Scientist: The target is archaeal large ribosomal subunit protein eL20: MLSIYRVSGKFRMGEFIQKFSIEVIAENEDKAKEYTYSILGSKHKVKRYHIWIQDIQKISPDEAEDPRVAFKYKLLTEGQIVQ

The starting nanobody, numbered sequentially, is: DVQLVESGGGLVQAGGSLRLSCAASGFTFSSEEMYWGRQAPGKGREWVSGITEGGDLTAYASSVKGRFTISRDNAKNTLYLQMNNLKPEDTALYYCVKYRDDPSEEEYNPASFQYWGQGTQVTVSS

Colleague: All structures and effects here are computed, and real binding may differ.

Scientist: The first mutant is Pro103Ala+Glu105Tyr+Phe113Arg, in CDR3. Pro103 grazes target Lys43, and the other two make no lasting contact. What happens?

Colleague: It is predicted to be beneficial and becomes the incumbent. Tyr105 rests against target His44, Arg113 hydrogen-bonds to the backbone of target Ser21, and Ala103 has no stable partner. The new contacts may outweigh a few lost elsewhere, but no single change can take the credit.

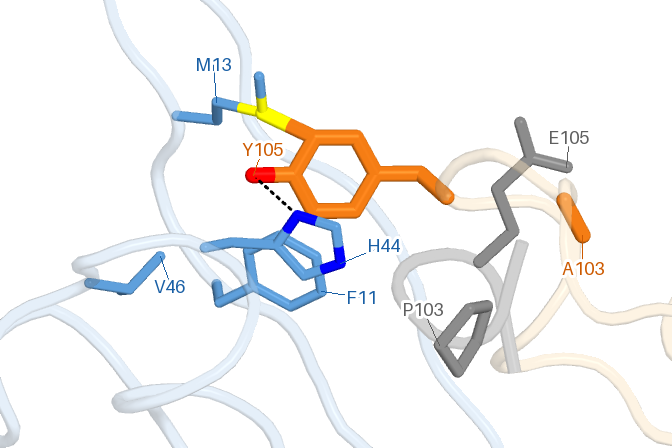
Glu105Tyr and Pro103Ala near target Phe11, Met13 and His44, with old side chains gray, new ones orange and target residues blue. In every panel, a dashed line is a polar contact in that particular model; the text goes by what most predictions agree on, which may be fewer bonds.

Scientist: What about Thr58Leu+Tyr105His+Pro110Leu? Thr58, in CDR2, makes a backbone hydrogen bond to target Gln80. Tyr105 meets target His44, and Pro110 lies against target Ser21, Glu65 and Asp66.

Colleague: Predicted binding weakens sharply. Leu58 keeps a backbone bond, but His105 disengages, Leu110 shifts to target Ile22, and Arg113 loses its hydrogen bond. CDR3 probably sits less securely.

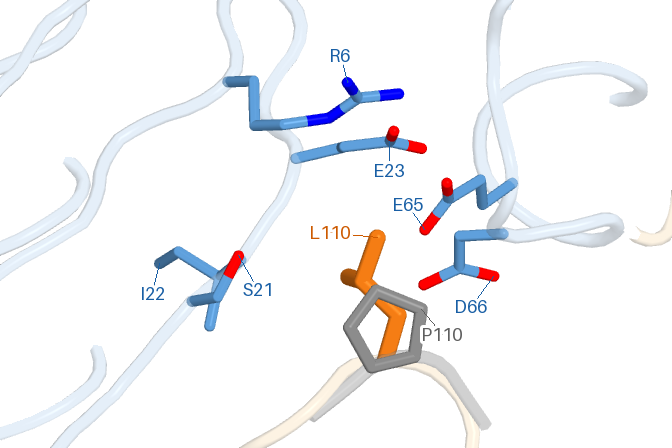
Pro110Leu beside target Ser21, Ile22, Glu65 and Asp66.

Scientist: And Ala59Thr+Tyr99Val? Ala59 in CDR2 touches target Phe71 and Lys74, while Tyr99 in CDR3 leans on target Arg68.

Colleague: That is far less likely to bind, by the model, which finds no reliable placement. Branched threonine may crowd the target helix, or valine may fall short of the arginine.

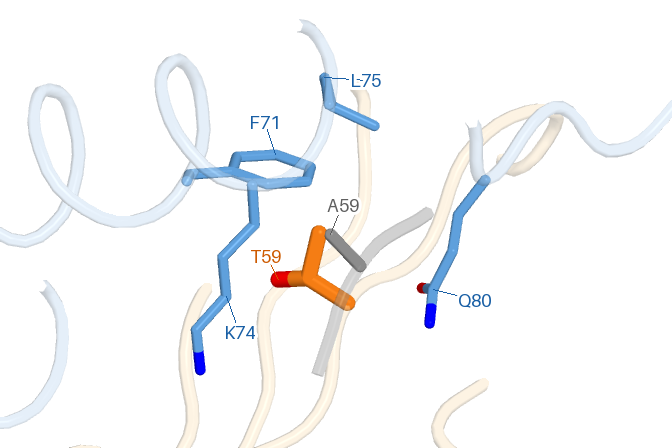
Ala59Thr with target Phe71, Lys74 and Leu75.

Scientist: Next is Thr52Trp+Tyr108Thr. Thr52 in CDR2 contacts target Phe71. Tyr108 in CDR3 covers target Phe20, Leu40 and His44, hydrogen-bonding to the histidine.

Colleague: The pair is predicted to be strongly deleterious. Trp52 reaches target Leu75 and Ile81 instead, and Thr108 only brushes target Ser21. Giving up both the Phe71 contact and an aromatic ring's coverage probably costs more than tryptophan adds.

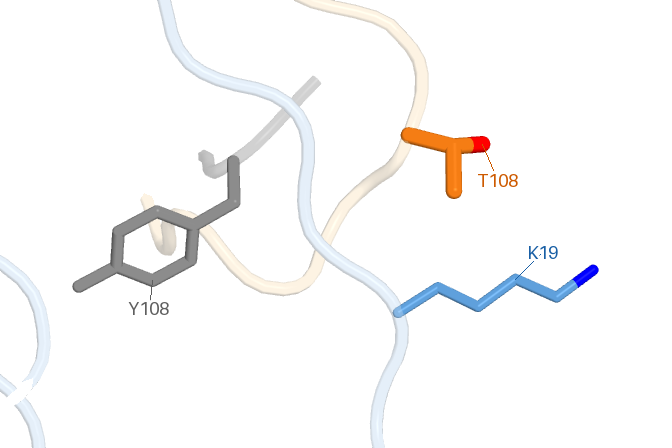
Tyr108Thr with target Lys19.

Scientist: How does Glu32Asp+Gln114Phe fare? Glu32 in CDR1 has no regular partner, and Gln114 in CDR3 touches target Pro67.

Colleague: It is predicted to strengthen binding, so both changes carry forward. Asp32 stays out of contact, while Phe114 spreads over target Asp66, Pro67 and Arg68. A flat ring suits proline and arginine, making it the likelier contributor, though it isn't tested alone. Binder Ala103 also gains a backbone hydrogen bond to target Lys43.

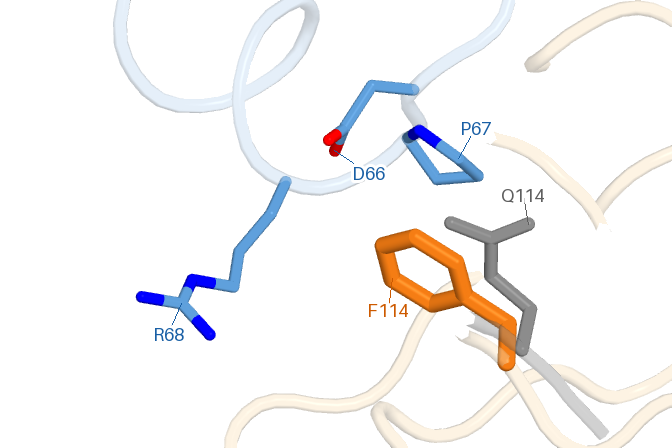
Gln114Phe against target Asp66, Pro67 and Arg68.

Scientist: Then Gly50Leu+Tyr105Arg+Phe114Trp? Gly50 in CDR2 skims target Phe71, and Phe114 has the contacts you just described. Tyr105 now lies against target Ile22, Ile39, Leu40 and Lys43, with a backbone hydrogen bond to His44.

Colleague: The model expects much weaker binding and cannot settle on a complex. Arginine seems ill suited to a greasy patch bordered by lysine, and either of the other enlargements could clash.

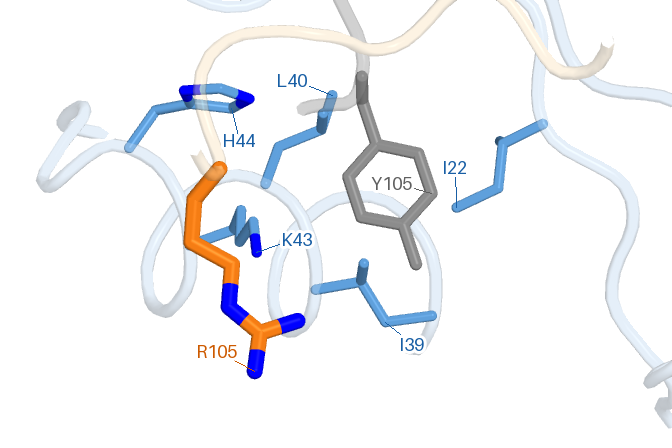
Tyr105Arg among target Ile22, Ile39, Leu40, Lys43 and His44.

Scientist: Consider Tyr35Gly+Tyr105Ile+Glu106Met. Tyr35 in CDR1 spans target Pro67, Arg68 and Phe71. Tyr105 fills that greasy patch, and neighboring Glu106 touches target Phe11, Met13 and Gln18.

Colleague: This mutant is much less likely to bind, by the model, and its placement is uncertain. Removing aromatic rings from two separate patches is a plausible cause, with methionine's part unknown.

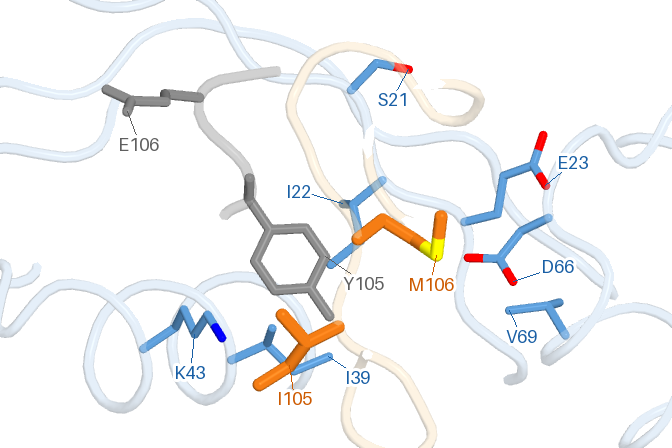
Tyr105Ile and Glu106Met, shown with target Ile22, Ile39 and Lys43.

Scientist: What of Asn109Asp+Pro110Tyr, in CDR3? Asn109 just reaches target Glu65, and Pro110 meets target Ser21, Glu23, Glu65 and Asp66.

Colleague: It is predicted to be neutral, so the incumbent stays. Asp109 makes no persistent contact. Tyr110 keeps proline's partners and hydrogen-bonds to target Ser21 and the Ile22 backbone. Perhaps putting aspartate near acidic target residues offsets that gain.

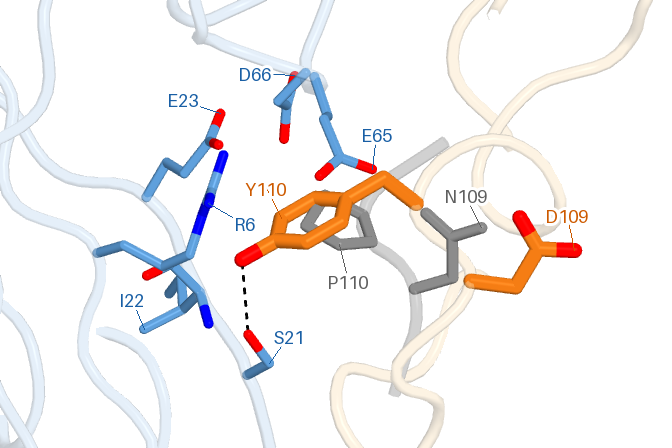
Asn109Asp and Pro110Tyr near target Ser21, Ile22, Glu23, Glu65 and Asp66.

Scientist: And Gly50Tyr+Ala59Val? Gly50 lightly touches target Phe71, and Ala59 sits against target Phe71 and Leu75.

Colleague: A large loss of binding is predicted, with no dependable arrangement of the two chains. Both changes add bulk beside the same target ring, where there may be room only for small residues.

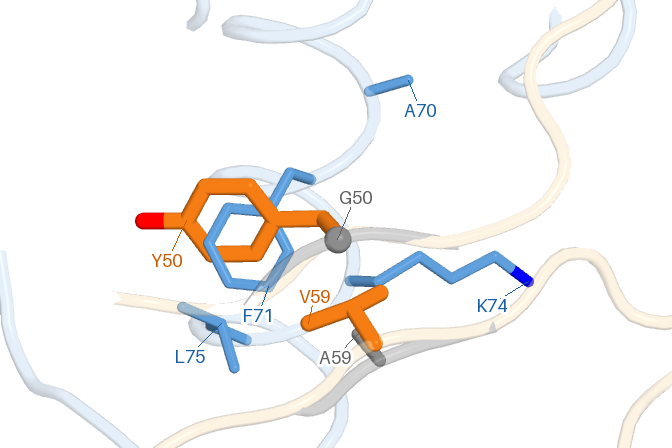
Gly50Tyr and Ala59Val facing target Ala70, Phe71, Lys74 and Leu75.

Scientist: What does Tyr35Val+Asp101Ser do? Tyr35 bridges target Pro67, Arg68 and Phe71, while Asp101 in CDR3 grazes target Lys43.

Colleague: It is predicted to weaken binding greatly. Val35 retains only target Pro67, and Ser101 has no lasting contact. Valine seems too short to replace the ring, and losing a negative charge near lysine may add to the cost.

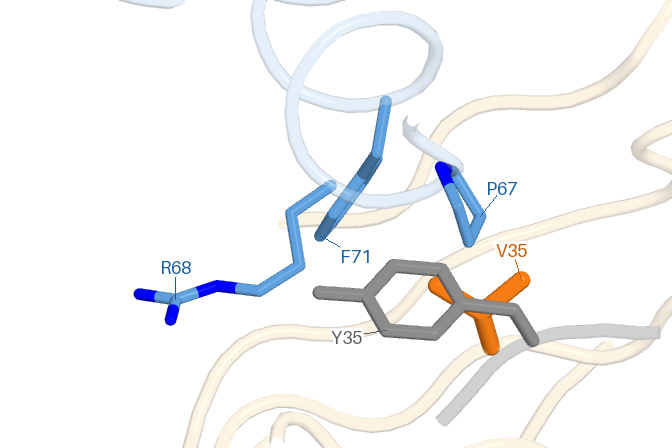
Tyr35Val with target Pro67, Arg68 and Phe71.

Scientist: Now Glu33Gln+Glu106Gly. Glu33 in CDR1 contacts target Phe71, and Glu106 lies on target Phe11, Met13 and Gln18.

Colleague: This one is more likely to bind, by the model, and becomes the incumbent. Gln33 keeps target Phe71, Gly106 merely brushes its surroundings, and binder Leu57 regains target Gln80. The contacts hardly explain the gain. Removing charges from beside nonpolar side chains may help, or glycine may relax the loop.

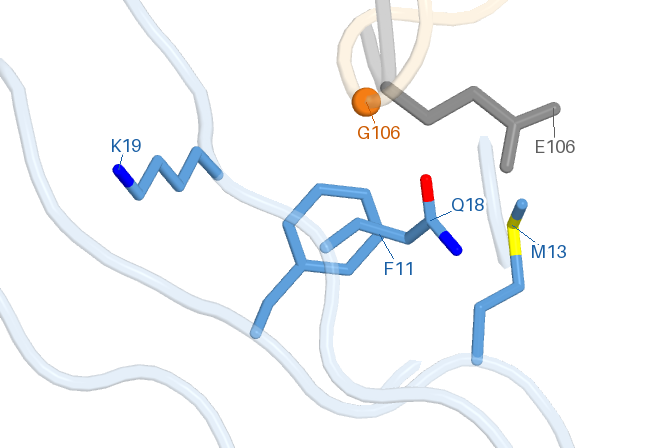
Glu106Gly near target Phe11, Met13, Gln18 and Lys19.

Scientist: How about Tyr35Gly+Gly50Tyr+Tyr99Lys? Tyr35 covers target Pro67, Arg68 and Phe71, Gly50 skims that phenylalanine, and Tyr99 meets the arginine.

Colleague: The combination is predicted to be highly deleterious, and no convincing complex emerges. A ring at binder position 50 apparently cannot rescue this mutant, and lysine may repel target Arg68.

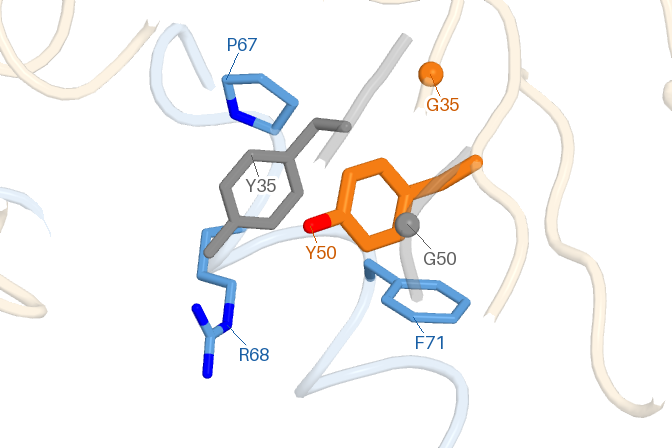
Tyr35Gly and Gly50Tyr beside target Pro67, Arg68 and Phe71.

Scientist: And Thr52Met+Ala59Leu+Phe114Trp? Thr52 touches target Phe71, Ala59 touches target Phe71 and Leu75, and Phe114 covers target Asp66, Pro67 and Arg68.

Colleague: Predicted binding falls steeply, leaving the docking unresolved. All three side chains grow at existing contacts, so crowding is plausible, though its source can't be singled out.

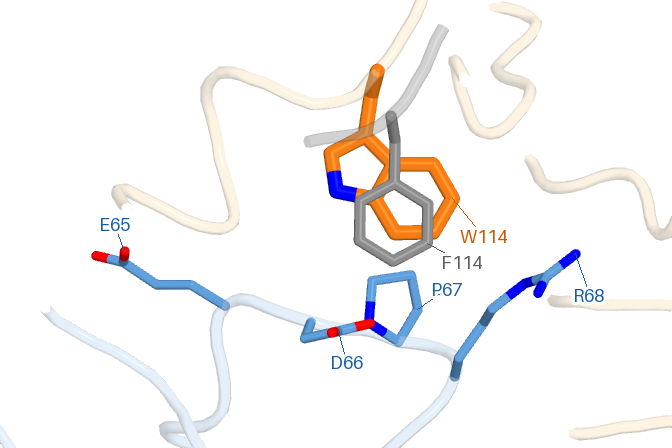
Phe114Trp with target Glu65, Asp66, Pro67 and Arg68.

Scientist: What happens with Tyr35Thr+Glu107Asn? Tyr35 has its same three partners, and Glu107 in CDR3 has no consistent one.

Colleague: By the model, it is far less likely to bind. Thr35 reaches only target Pro67, and Asn107 grazes target Lys19. Binder Pro110, Phe114 and Trp116 each lose a contact too, suggesting that the tyrosine helps seat its surroundings.

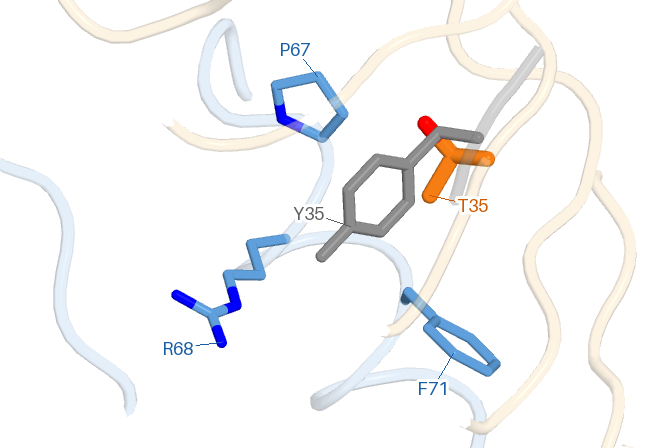
Tyr35Thr facing target Pro67, Arg68 and Phe71.

Scientist: Take Ala103Glu+Phe114Leu. Ala103 makes a backbone hydrogen bond to target Lys43, and Phe114 rests on target Asp66, Pro67 and Arg68.

Colleague: These changes are predicted to weaken binding considerably. Glu103 loses the bond and forms no salt bridge. Leu114 holds only target Pro67, as glutamine did, and Tyr105 slips off target Ile22 and Ile39. Leucine probably lacks the flat face this spot favors.

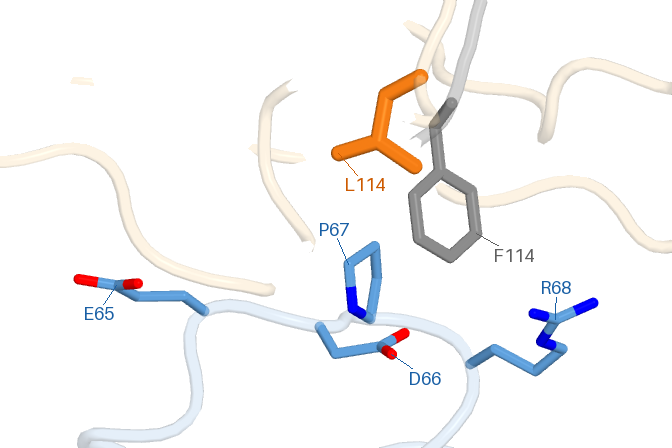
Phe114Leu beside target Glu65, Asp66, Pro67 and Arg68.

Scientist: And Val97Leu+Tyr99Asn+Ala103Ile, in CDR3? Val97 brushes target Pro67, Tyr99 leans on target Arg68, and Ala103 bonds to target Lys43.

Colleague: The predicted effect is severely deleterious. Leu97 meets the proline more fully, but Asn99 scarcely reaches the arginine and Ile103 disengages. The nanobody shifts, losing Thr58's bond to target Gln80. Lost support at positions 99 and 103 may explain that.

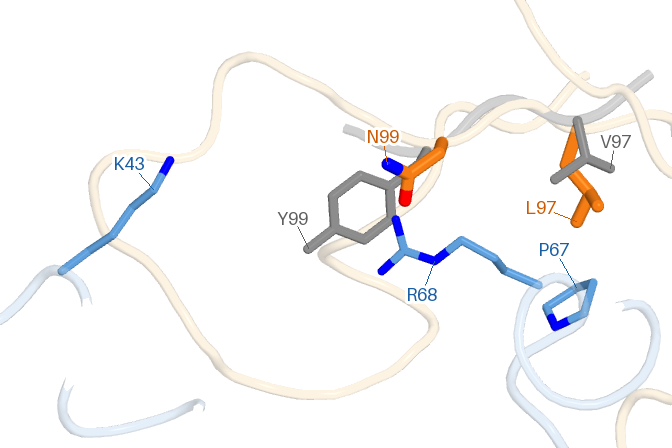
Val97Leu and Tyr99Asn with target Lys43, Pro67 and Arg68.

Scientist: Which design is best overall?

Colleague: The incumbent carrying Glu32Asp+Glu33Gln+Pro103Ala+Glu105Tyr+Glu106Gly+Phe113Arg+Gln114Phe. It has a confidently modelled interface and is predicted to bind far better than the start: DVQLVESGGGLVQAGGSLRLSCAASGFTFSSDQMYWGRQAPGKGREWVSGITEGGDLTAYASSVKGRFTISRDNAKNTLYLQMNNLKPEDTALYYCVKYRDDASYGEYNPASRFYWGQGTQVTVSS

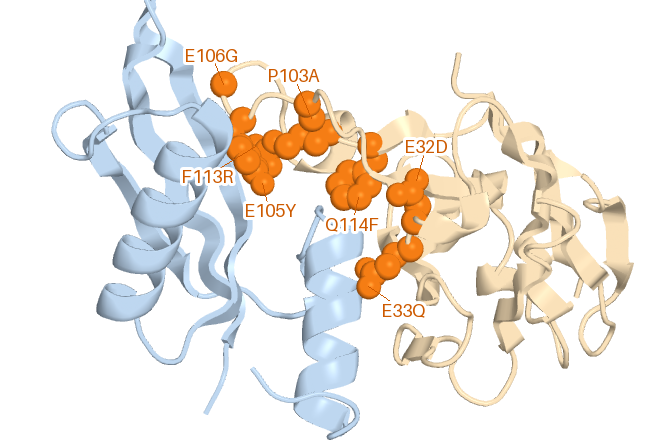
The final complex, with the target pale blue, the binder pale orange and side chains that differ from the start as orange spheres.

Scientist: So what does this target want from a binder?

Colleague: The predictions favor aromatic side chains around the target helix bearing Pro67, Arg68 and Phe71, supplied by binder Tyr35, Tyr99, Phe114 and framework Trp47 and Trp116. They also favor binder Tyr105 on the patch formed by target Ile22, Ile39, Leu40, Lys43 and His44. Near target Phe71, compact binder residues do best: Gly50, Thr52 and Ala59.

Polar contacts complete the modelled interface. Binder Asp101 and Ala103 make backbone hydrogen bonds to target Lys43, and binder Arg113 bonds to the target's Ser21 backbone. Binder Thr58 and Ser62 hydrogen-bond to target Gln80 and Lys74, respectively, and binder Lys65 forms a salt bridge with target Glu78.

Because every mutant combines changes, these preferences are inferences. The predictions argue against replacing the binder's rings at 35, 99, 105 or 114, even with tryptophan at 114, and against adding bulk at 50, 52, 59 or 103.